# A nanobody against an Alistipes putredinis endonuclease

How can a nanobody grip a site that offers both polar backbone and greasy side chains? Backbone groups need hydrogen-bond partners at the proper angles, while aromatic rings, prolines and leucines need neighbours that fit their shapes. This site, on a DNA/RNA non-specific endonuclease from Alistipes putredinis, spreads both demands across strands, a helix and loops.

The target sequence is: MITYIKPAKDTKNCPVPNYYYKVLLKVKREASGKISSASTVGVWLPHRVYSGESYQSYTKSVAEIEALTGYNFFANLPADIQAAAEQNSNWNTFASF

The starting nanobody is: QVQLVESGGGVVQAGGSLRLSCAASGSIFSLANTAWYRQAPGNVRRLVAAITSKNGRTNYEDSVRGRFTISRDNAENTVSLQMNSLKPEDTAIYYCNVVLIGGHGGGATESWGQGTQVTVSS

The two are predicted to dock like this:
């Protein structure tokens, strides 16, 4: 199951953005509903539109995006699962999860 | 648009210290998060250290933790990187980075300096 989380809006009197970022989450669950593992990846996209390009060319780890933004994404995950998952910057690791 | 100028790079022997400085132009520097990146020959540019504007929270790559210190001075519009116990592996071009968070949909305004060379001889 793929869950996409868009960062909270923070807009007053800001310059025009030249980048956008997104953070992506997949979780695996046991039959009980308990989260057993997670995979994440972030993207740091230039503002311009790139026909034929994909997110996999612009990945960063969620941990790096947190360092740049100051946000704590996916804070509702179990802490050990969150910490391990947020180090991933590889699109194929995320996509194959 | 924020313009960034790095200084303080140079050649130093292993075990030595350097202090990098990044001077920013622009009235919104005090609102922006700041970082230092580095790029060794043949490698991608990687985050070294970051410091947020709001609460001064720092983040460091593991290989520099305890040796490097990022700091900012809003009165001077500068971000600095104190680099101690330098190793040959720290040789790279160091880039100042500024990110202002804002706009709809997770927008950011990111600016880079031109870089300053740090060379650590054995």

Residues are numbered sequentially along each chain, without an antibody numbering scheme. All structures here are computed, and effects on binding are inferred from the modelled interfaces, not measured. Each trial changes the binder and is compared with the current lead, initially the starting nanobody.

## CDR3 along the target's strand and loops

What does I101L do, given that this CDR3 isoleucine rests against the target's T69 and Y71? Predicted binding is essentially unchanged, and the current lead stays. Leucine reaches the same partners, although the binder settles in a different position. The patch seems to accept either branching pattern.

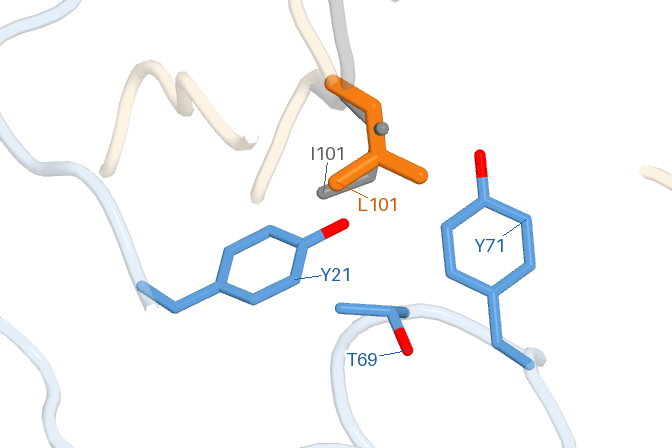
I101L near target Y21, T69 and Y71, with the old binder laid onto the new pose, the old side chain gray, the new one orange and target residues blue. These views use one predicted model apiece and draw its polar contacts as dashes; a bond that most other predictions lack is treated as absent in the text.

How does G105P fare, where the glycine only grazes the target's Y20 and Y21? The modelled interaction gets stronger, and this variant becomes the current lead. Proline merely brushes Y20, but the binder's neighbouring H104 now lies against target P17. Because proline restricts the backbone, the gain may come from shaping the loop.

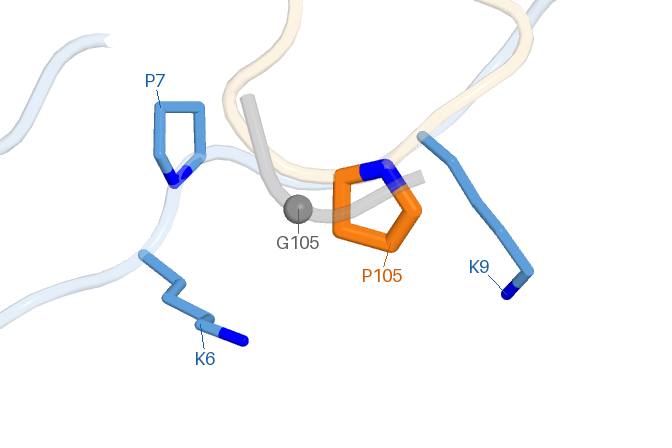
G105P with target K6, P7 and K9.

What follows from G106Y/G107P/E110F? The binder's G106 pairs its backbone with target Y21, and G107 skims target P17 and Y19 through Y21. Binder E110 hydrogen-bonds through its backbone to target N18, leans on Y19 and W44, and also hydrogen-bonds to W44.

The modelled interface deteriorates sharply, and the changes are dropped. No reliable complex emerges, so there are no new contacts to read. Tyrosine could crowd the paired backbones, proline lacks an amide hydrogen, and phenylalanine lacks glutamate's hydrogen-bonding group, but their effects cannot be separated.

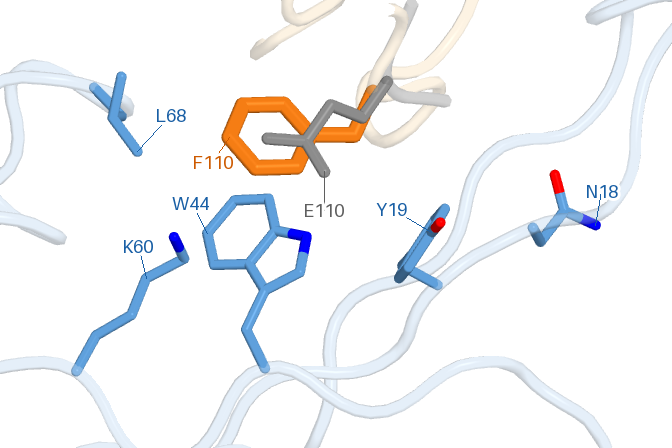
E110F with target N18, Y19, W44, K60 and L68.

And N33R/G106S/E110D? In CDR1, N33 hydrogen-bonds to the backbone of target L68 and T69, while the binder's G106 and E110 hold target Y21 and N18, Y19 and W44, respectively. Predicted binding is far weaker, and the current lead is kept. Again the model cannot place the binder with confidence. All the replacements are polar, but hydrogen bonds depend on reach: arginine may overshoot, aspartate may fall short, and serine may disturb a backbone shape that glycine allows.

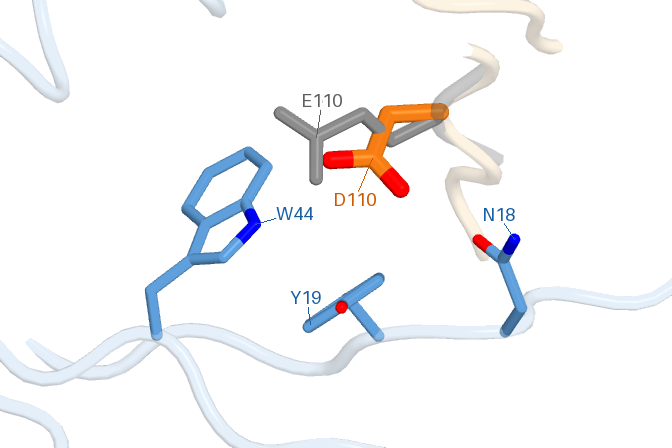
E110D near target N18, Y19 and W44, with the variant laid onto the earlier design's pose.

What happens with T109Y, when the threonine touches target P15 and hydrogen-bonds to the backbone of V16? This change is predicted to strengthen binding and is carried forward. Tyrosine keeps the P15 contact and gives up the hydrogen bond. Aromatic rings often sit well against proline, which may more than repay that loss.

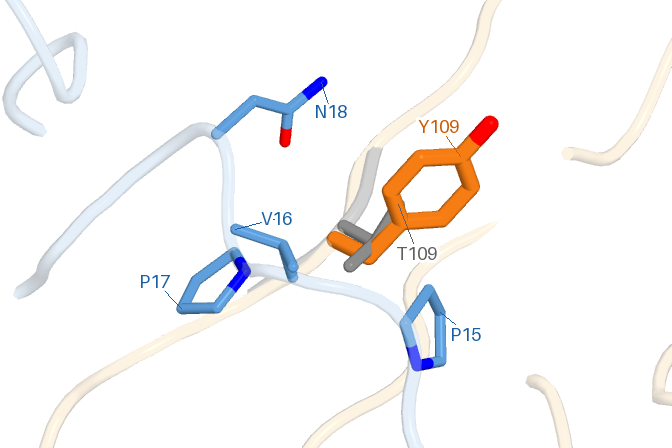
T109Y with target P15, V16, P17 and N18.

## The helix around L68 and nearby loops

How does the binder respond to N33W/L100I/G103P? Its N33 bonds to the backbone of target L68 and T69, L100 touches target P15, and G103 lightly meets target K9, D10, T11 and C14. The variant is predicted to bind more weakly and is set aside.

The binder moves, with W33 against target A67 and L68, P103 against T11 and C14, and I100 lacking a steady partner. Binder F29, A32 and H104 gain contacts, but the N33 hydrogen bonds disappear, as do the bond from framework Y37 to target E64 and the contact of I28 with target P15. Scattered new packing apparently fails to replace these interactions.

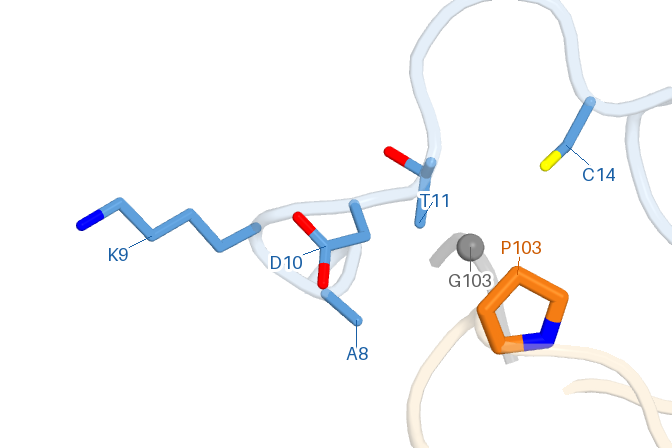
G103P with target A8, K9, D10, T11 and C14.

What about N97W, at a CDR3 position that scarcely reaches target L68? The modelled interaction gets much weaker, so asparagine stays. Tryptophan does contact target W44 and L68, and binder A108 gains target Y19. However, binder V99 loses L68, while Y37 and E110 lose their packing against target E64 and W44, respectively. The large ring probably intrudes on space that its neighbours already use.

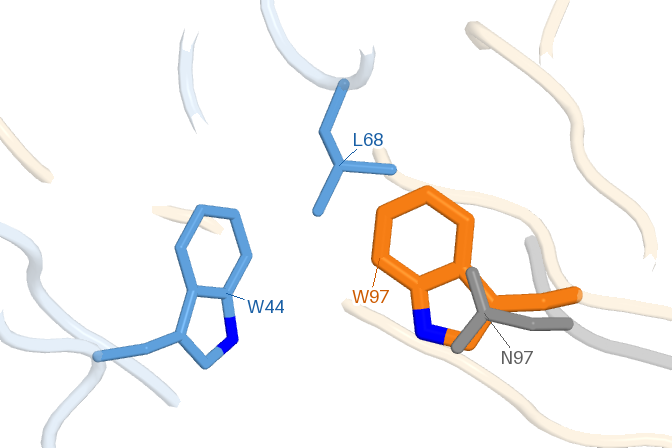
N97W with target W44 and L68.

What is the effect of V99F, where valine nestles against target W44 and L68? It is predicted to weaken binding greatly and is not kept. Phenylalanine touches both residues and adds T69, but the binder is repositioned. A ring may be too big for this space, so a longer list of contacts need not mean a better fit.

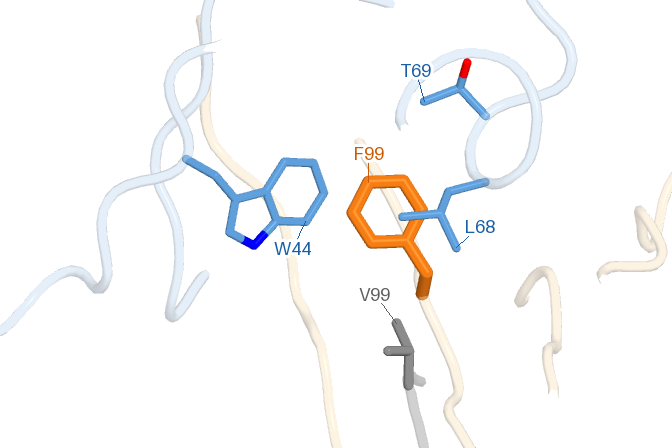
V99F with target W44, L68 and T69.

## The aromatic strand face and the loop around P15

How does A108L compare, given that alanine pairs its backbone with target N18 and Y19 and touches Y21 and W44? Predicted binding holds level, and the current lead stands. Leucine preserves these interactions and adds side-chain contact with Y19, while binder I28 and R57 gain packing against target N13 and G70. There appears to be room for a larger aliphatic group, though the added contacts bring no clear benefit.

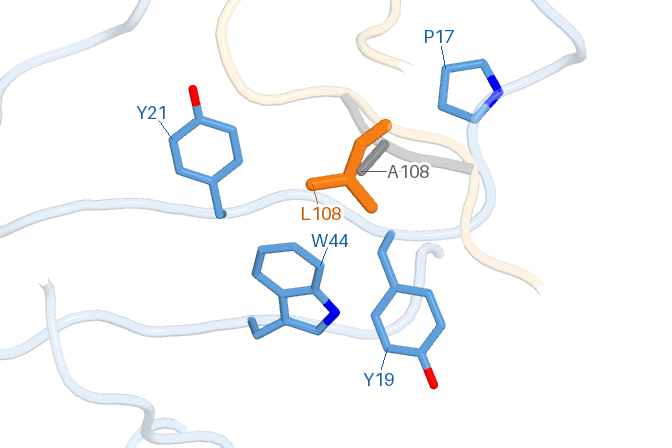
A108L with target P17, Y19, Y21 and W44.

What does I28L do in CDR1, where isoleucine lies against target P15? The modelled interface is about as good as before, and the change is not adopted. Leucine touches N13 as well as P15, suggesting that this spot is not particular about which isomer covers it.

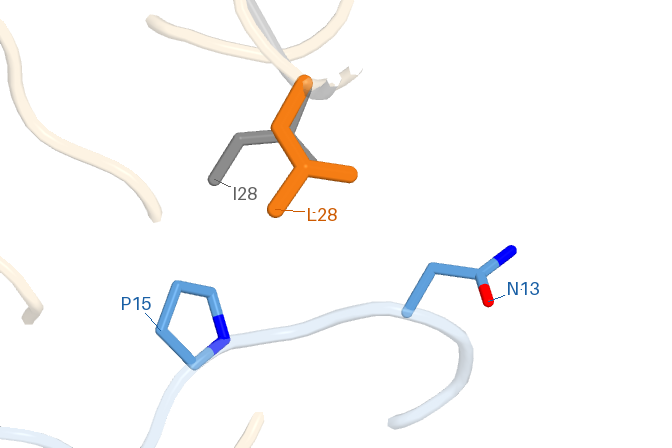
I28L with target N13 and P15.

What comes of G103E/G107S/A108V? The binder's G103 grazes the target loop around T11, and G107 skims target P17 and Y19 through Y21. Binder A108 pairs with the backbone of target N18 and Y19 and touches Y21 and W44. The modelled interface improves, and all three changes enter the current lead.

E103 only brushes target T11, S107 sits against P17, and V108 adds packing with Y19 while keeping the backbone bonds. Binder N33 gains packing with target L68, and H104 leaves P17. Valine favors extended backbones, and replacing glycines may steady the loop, but no single change can be credited.

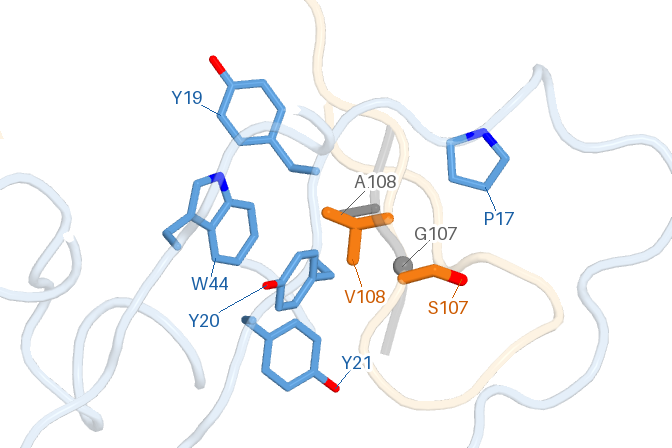
A108V and G107S with target P17, Y19, Y20, Y21 and W44.

Where does S107Y lead, with serine resting on target P17? The modelled interaction neither gains nor loses appreciably, so serine remains. Tyrosine extends to target Y20 and H47 while retaining P17. This position evidently has room for a ring, but the contacts do not explain the lack of benefit.

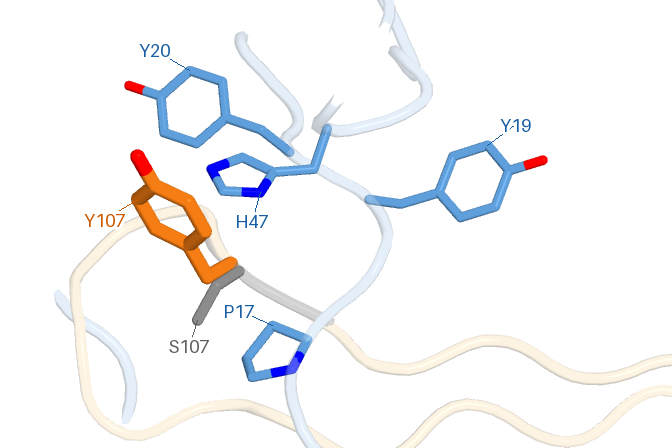
S107Y with target P17, Y19, Y20 and H47.

How does S107V/Y109K/E110M turn out? The binder's S107 touches target P17, and Y109 now covers target P15 and N18. Binder E110 lies against target Y19 and W44, with hydrogen bonds to N18 and W44. Predicted binding is weaker, and the set is discarded.

The replacements keep those partners, but methionine lacks the hydrogen bond to W44. Binder I28 also loses target P15, and V99 loses W44. The missing bond is a plausible cause, although losing the ring at 109 or adding valine at 107 could contribute.

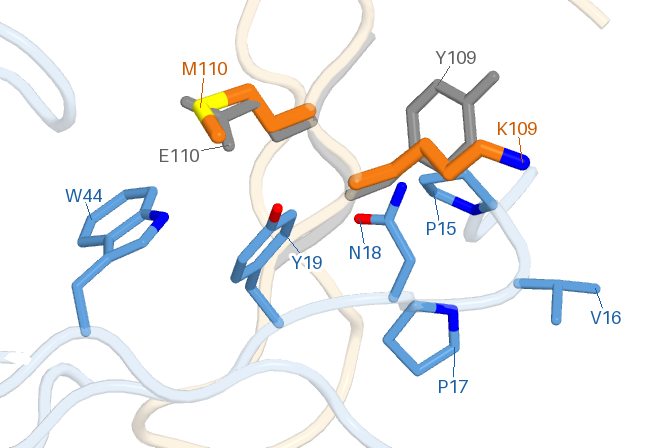
E110M and Y109K with target P15, V16, P17, N18, Y19 and W44.

What does V108F do, where valine pairs its backbone with target N18 and Y19 and sits among Y19, Y21 and W44? The variant is predicted to bind much more weakly, so valine is retained. Phenylalanine keeps these interactions and adds Y20, yet binder N33, L100 and I101 lose packing with target L68, P15 and Y71, respectively. Since alanine, valine and leucine are accommodated, the rigid ring probably exceeds the space and loosens the fit elsewhere.

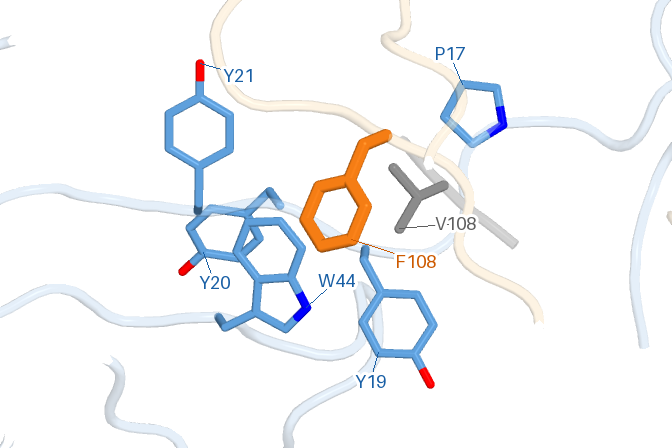
V108F with target P17, Y19, Y20, Y21 and W44.

And what of N33V/G102Y/P105I? The binder's N33 touches target L68 and bonds to the L68 and T69 backbone, G102 grazes target P17, and P105 has no consistent partner. The modelled interaction gets far weaker, leaving the current lead in place.

V33 keeps L68 but cannot make the side-chain hydrogen bonds. Y102 meets target P7 and P17 and bonds to the P15 backbone, while I105 skims target Y4, Y20 and Y21. Binder E103 gains target K6, but Y37 loses L68 and I101 loses Y71. Lost hydrogen bonds, added bulk and a loop freed from proline could each be responsible.

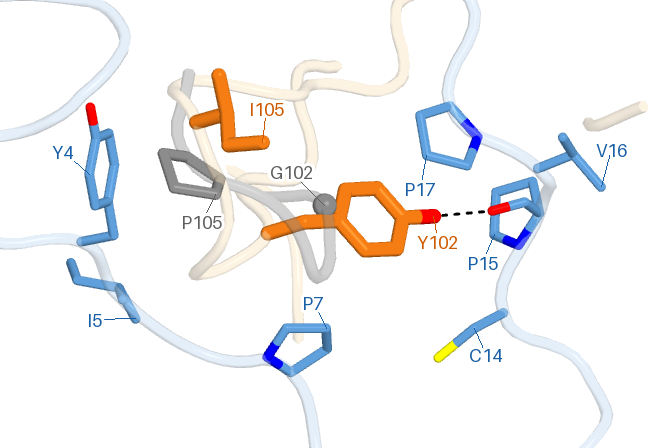
G102Y and P105I near target Y4, I5, P7 and C14 through P17, with the old binder laid onto the new pose.

What is the result of E103L, where glutamate only brushes target T11? Predicted binding stays much the same, and glutamate is kept. Leucine finds no lasting partner, which suggests that the charge here contributes little to the modelled interface.

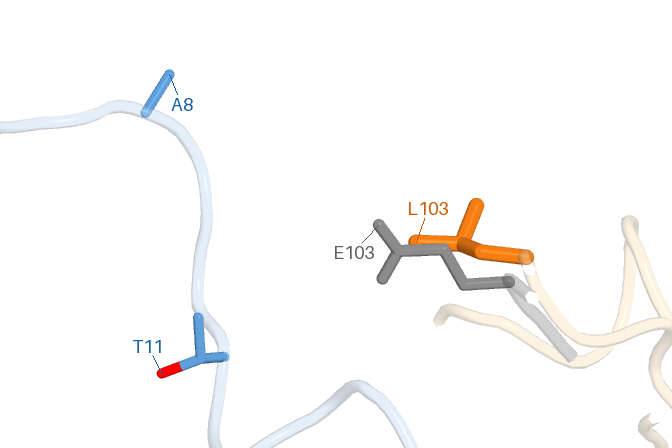
E103L with target A8 and T11.

## The helix face and the turn at G70

How does N97L behave at the asparagine that scarcely reaches target L68? It has no clear effect on predicted binding and is not taken up. Leucine makes firmer contact with L68, but binder Y37, I101 and E110 lose packing with target L68, Y71 and W44, respectively. This looks like an even trade, with leucine accommodated where the larger tryptophan is not.

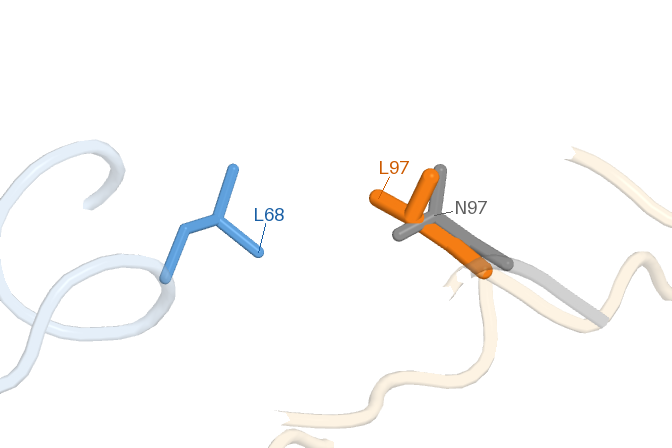
N97L with target L68.

What does A35T bring, with this CDR1 alanine just within reach of target L68? The modelled interaction is about equally strong, and alanine stays. Threonine settles against L68 as binder N33 loses its own packing there, so one contact seems to replace another.

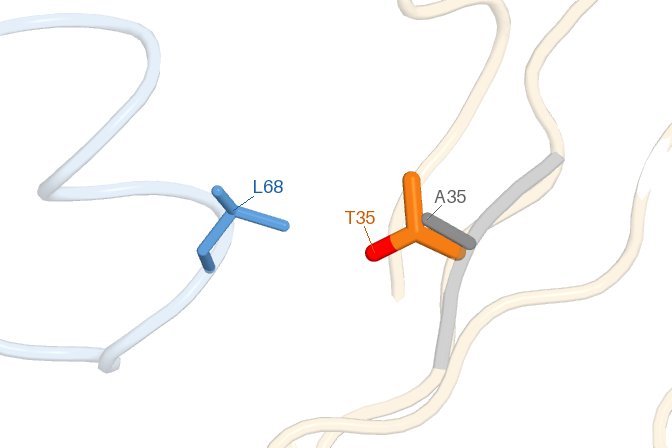
A35T with target L68.

What happens with R57Y in CDR2, where arginine hydrogen-bonds to the backbone of target G70? Predicted binding hardly moves, and the current lead is unchanged. Tyrosine makes no persistent contact with the target. The arginine's bond may be worth little, perhaps because water can serve the same carbonyl.

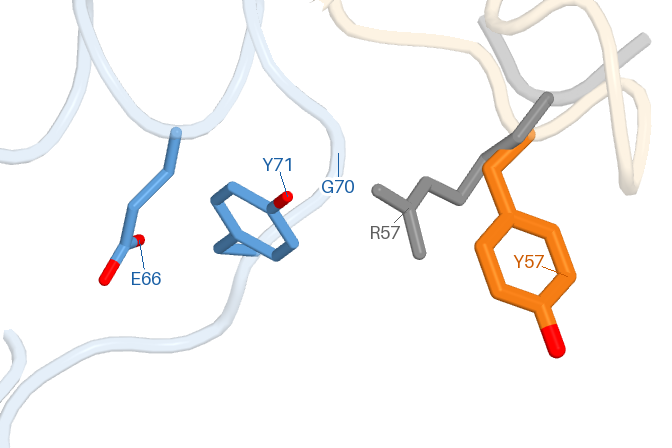
R57Y with target E66, G70 and Y71.

## What this target wants from a binder

The best design carries G103E/G105P/G107S/A108V/T109Y. Its interface is modelled with confidence, and it is predicted to bind far more tightly than the starting nanobody.

Its sequence is: QVQLVESGGGVVQAGGSLRLSCAASGSIFSLANTAWYRQAPGNVRRLVAAITSKNGRTNYEDSVRGRFTISRDNAENTVSLQMNSLKPEDTAIYYCNVVLIGEHPGSVYESWGQGTQVTVSS

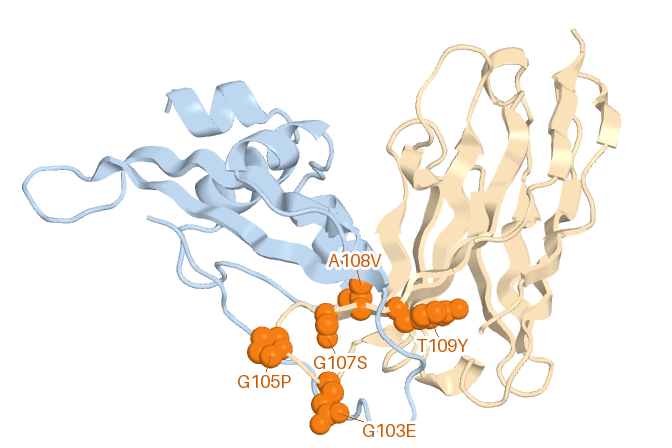
The whole final complex, with the target pale blue, the binder pale orange and the side chains that differ from the start as orange spheres.

The predictions favor a CDR3 that pairs its backbone with target N18, Y19 and Y21 through binder positions 106, 108 and 110. They favor proline at 105, a modest aliphatic side chain at 108, and tyrosine at 109 against target P15. At the helix, binder V99 fits between target W44 and L68, Y37 bonds to target E64, and isoleucine or leucine at 101 covers target T69 and Y71.

Binder N33, G106 and E110 are prudent to keep for their hydrogen bonds. Every variant replacing one of them has weaker predicted binding, though none is changed alone. Positions 28, 35, 57, 103 and 107 each tolerate a substitution without clear gain.

The clearest thing to avoid is a large aromatic side chain at binder position 97, 99 or 108. Each adds contacts and yet sharply weakens predicted binding, so the models favor side chains sized to the space around the target's W44 and L68.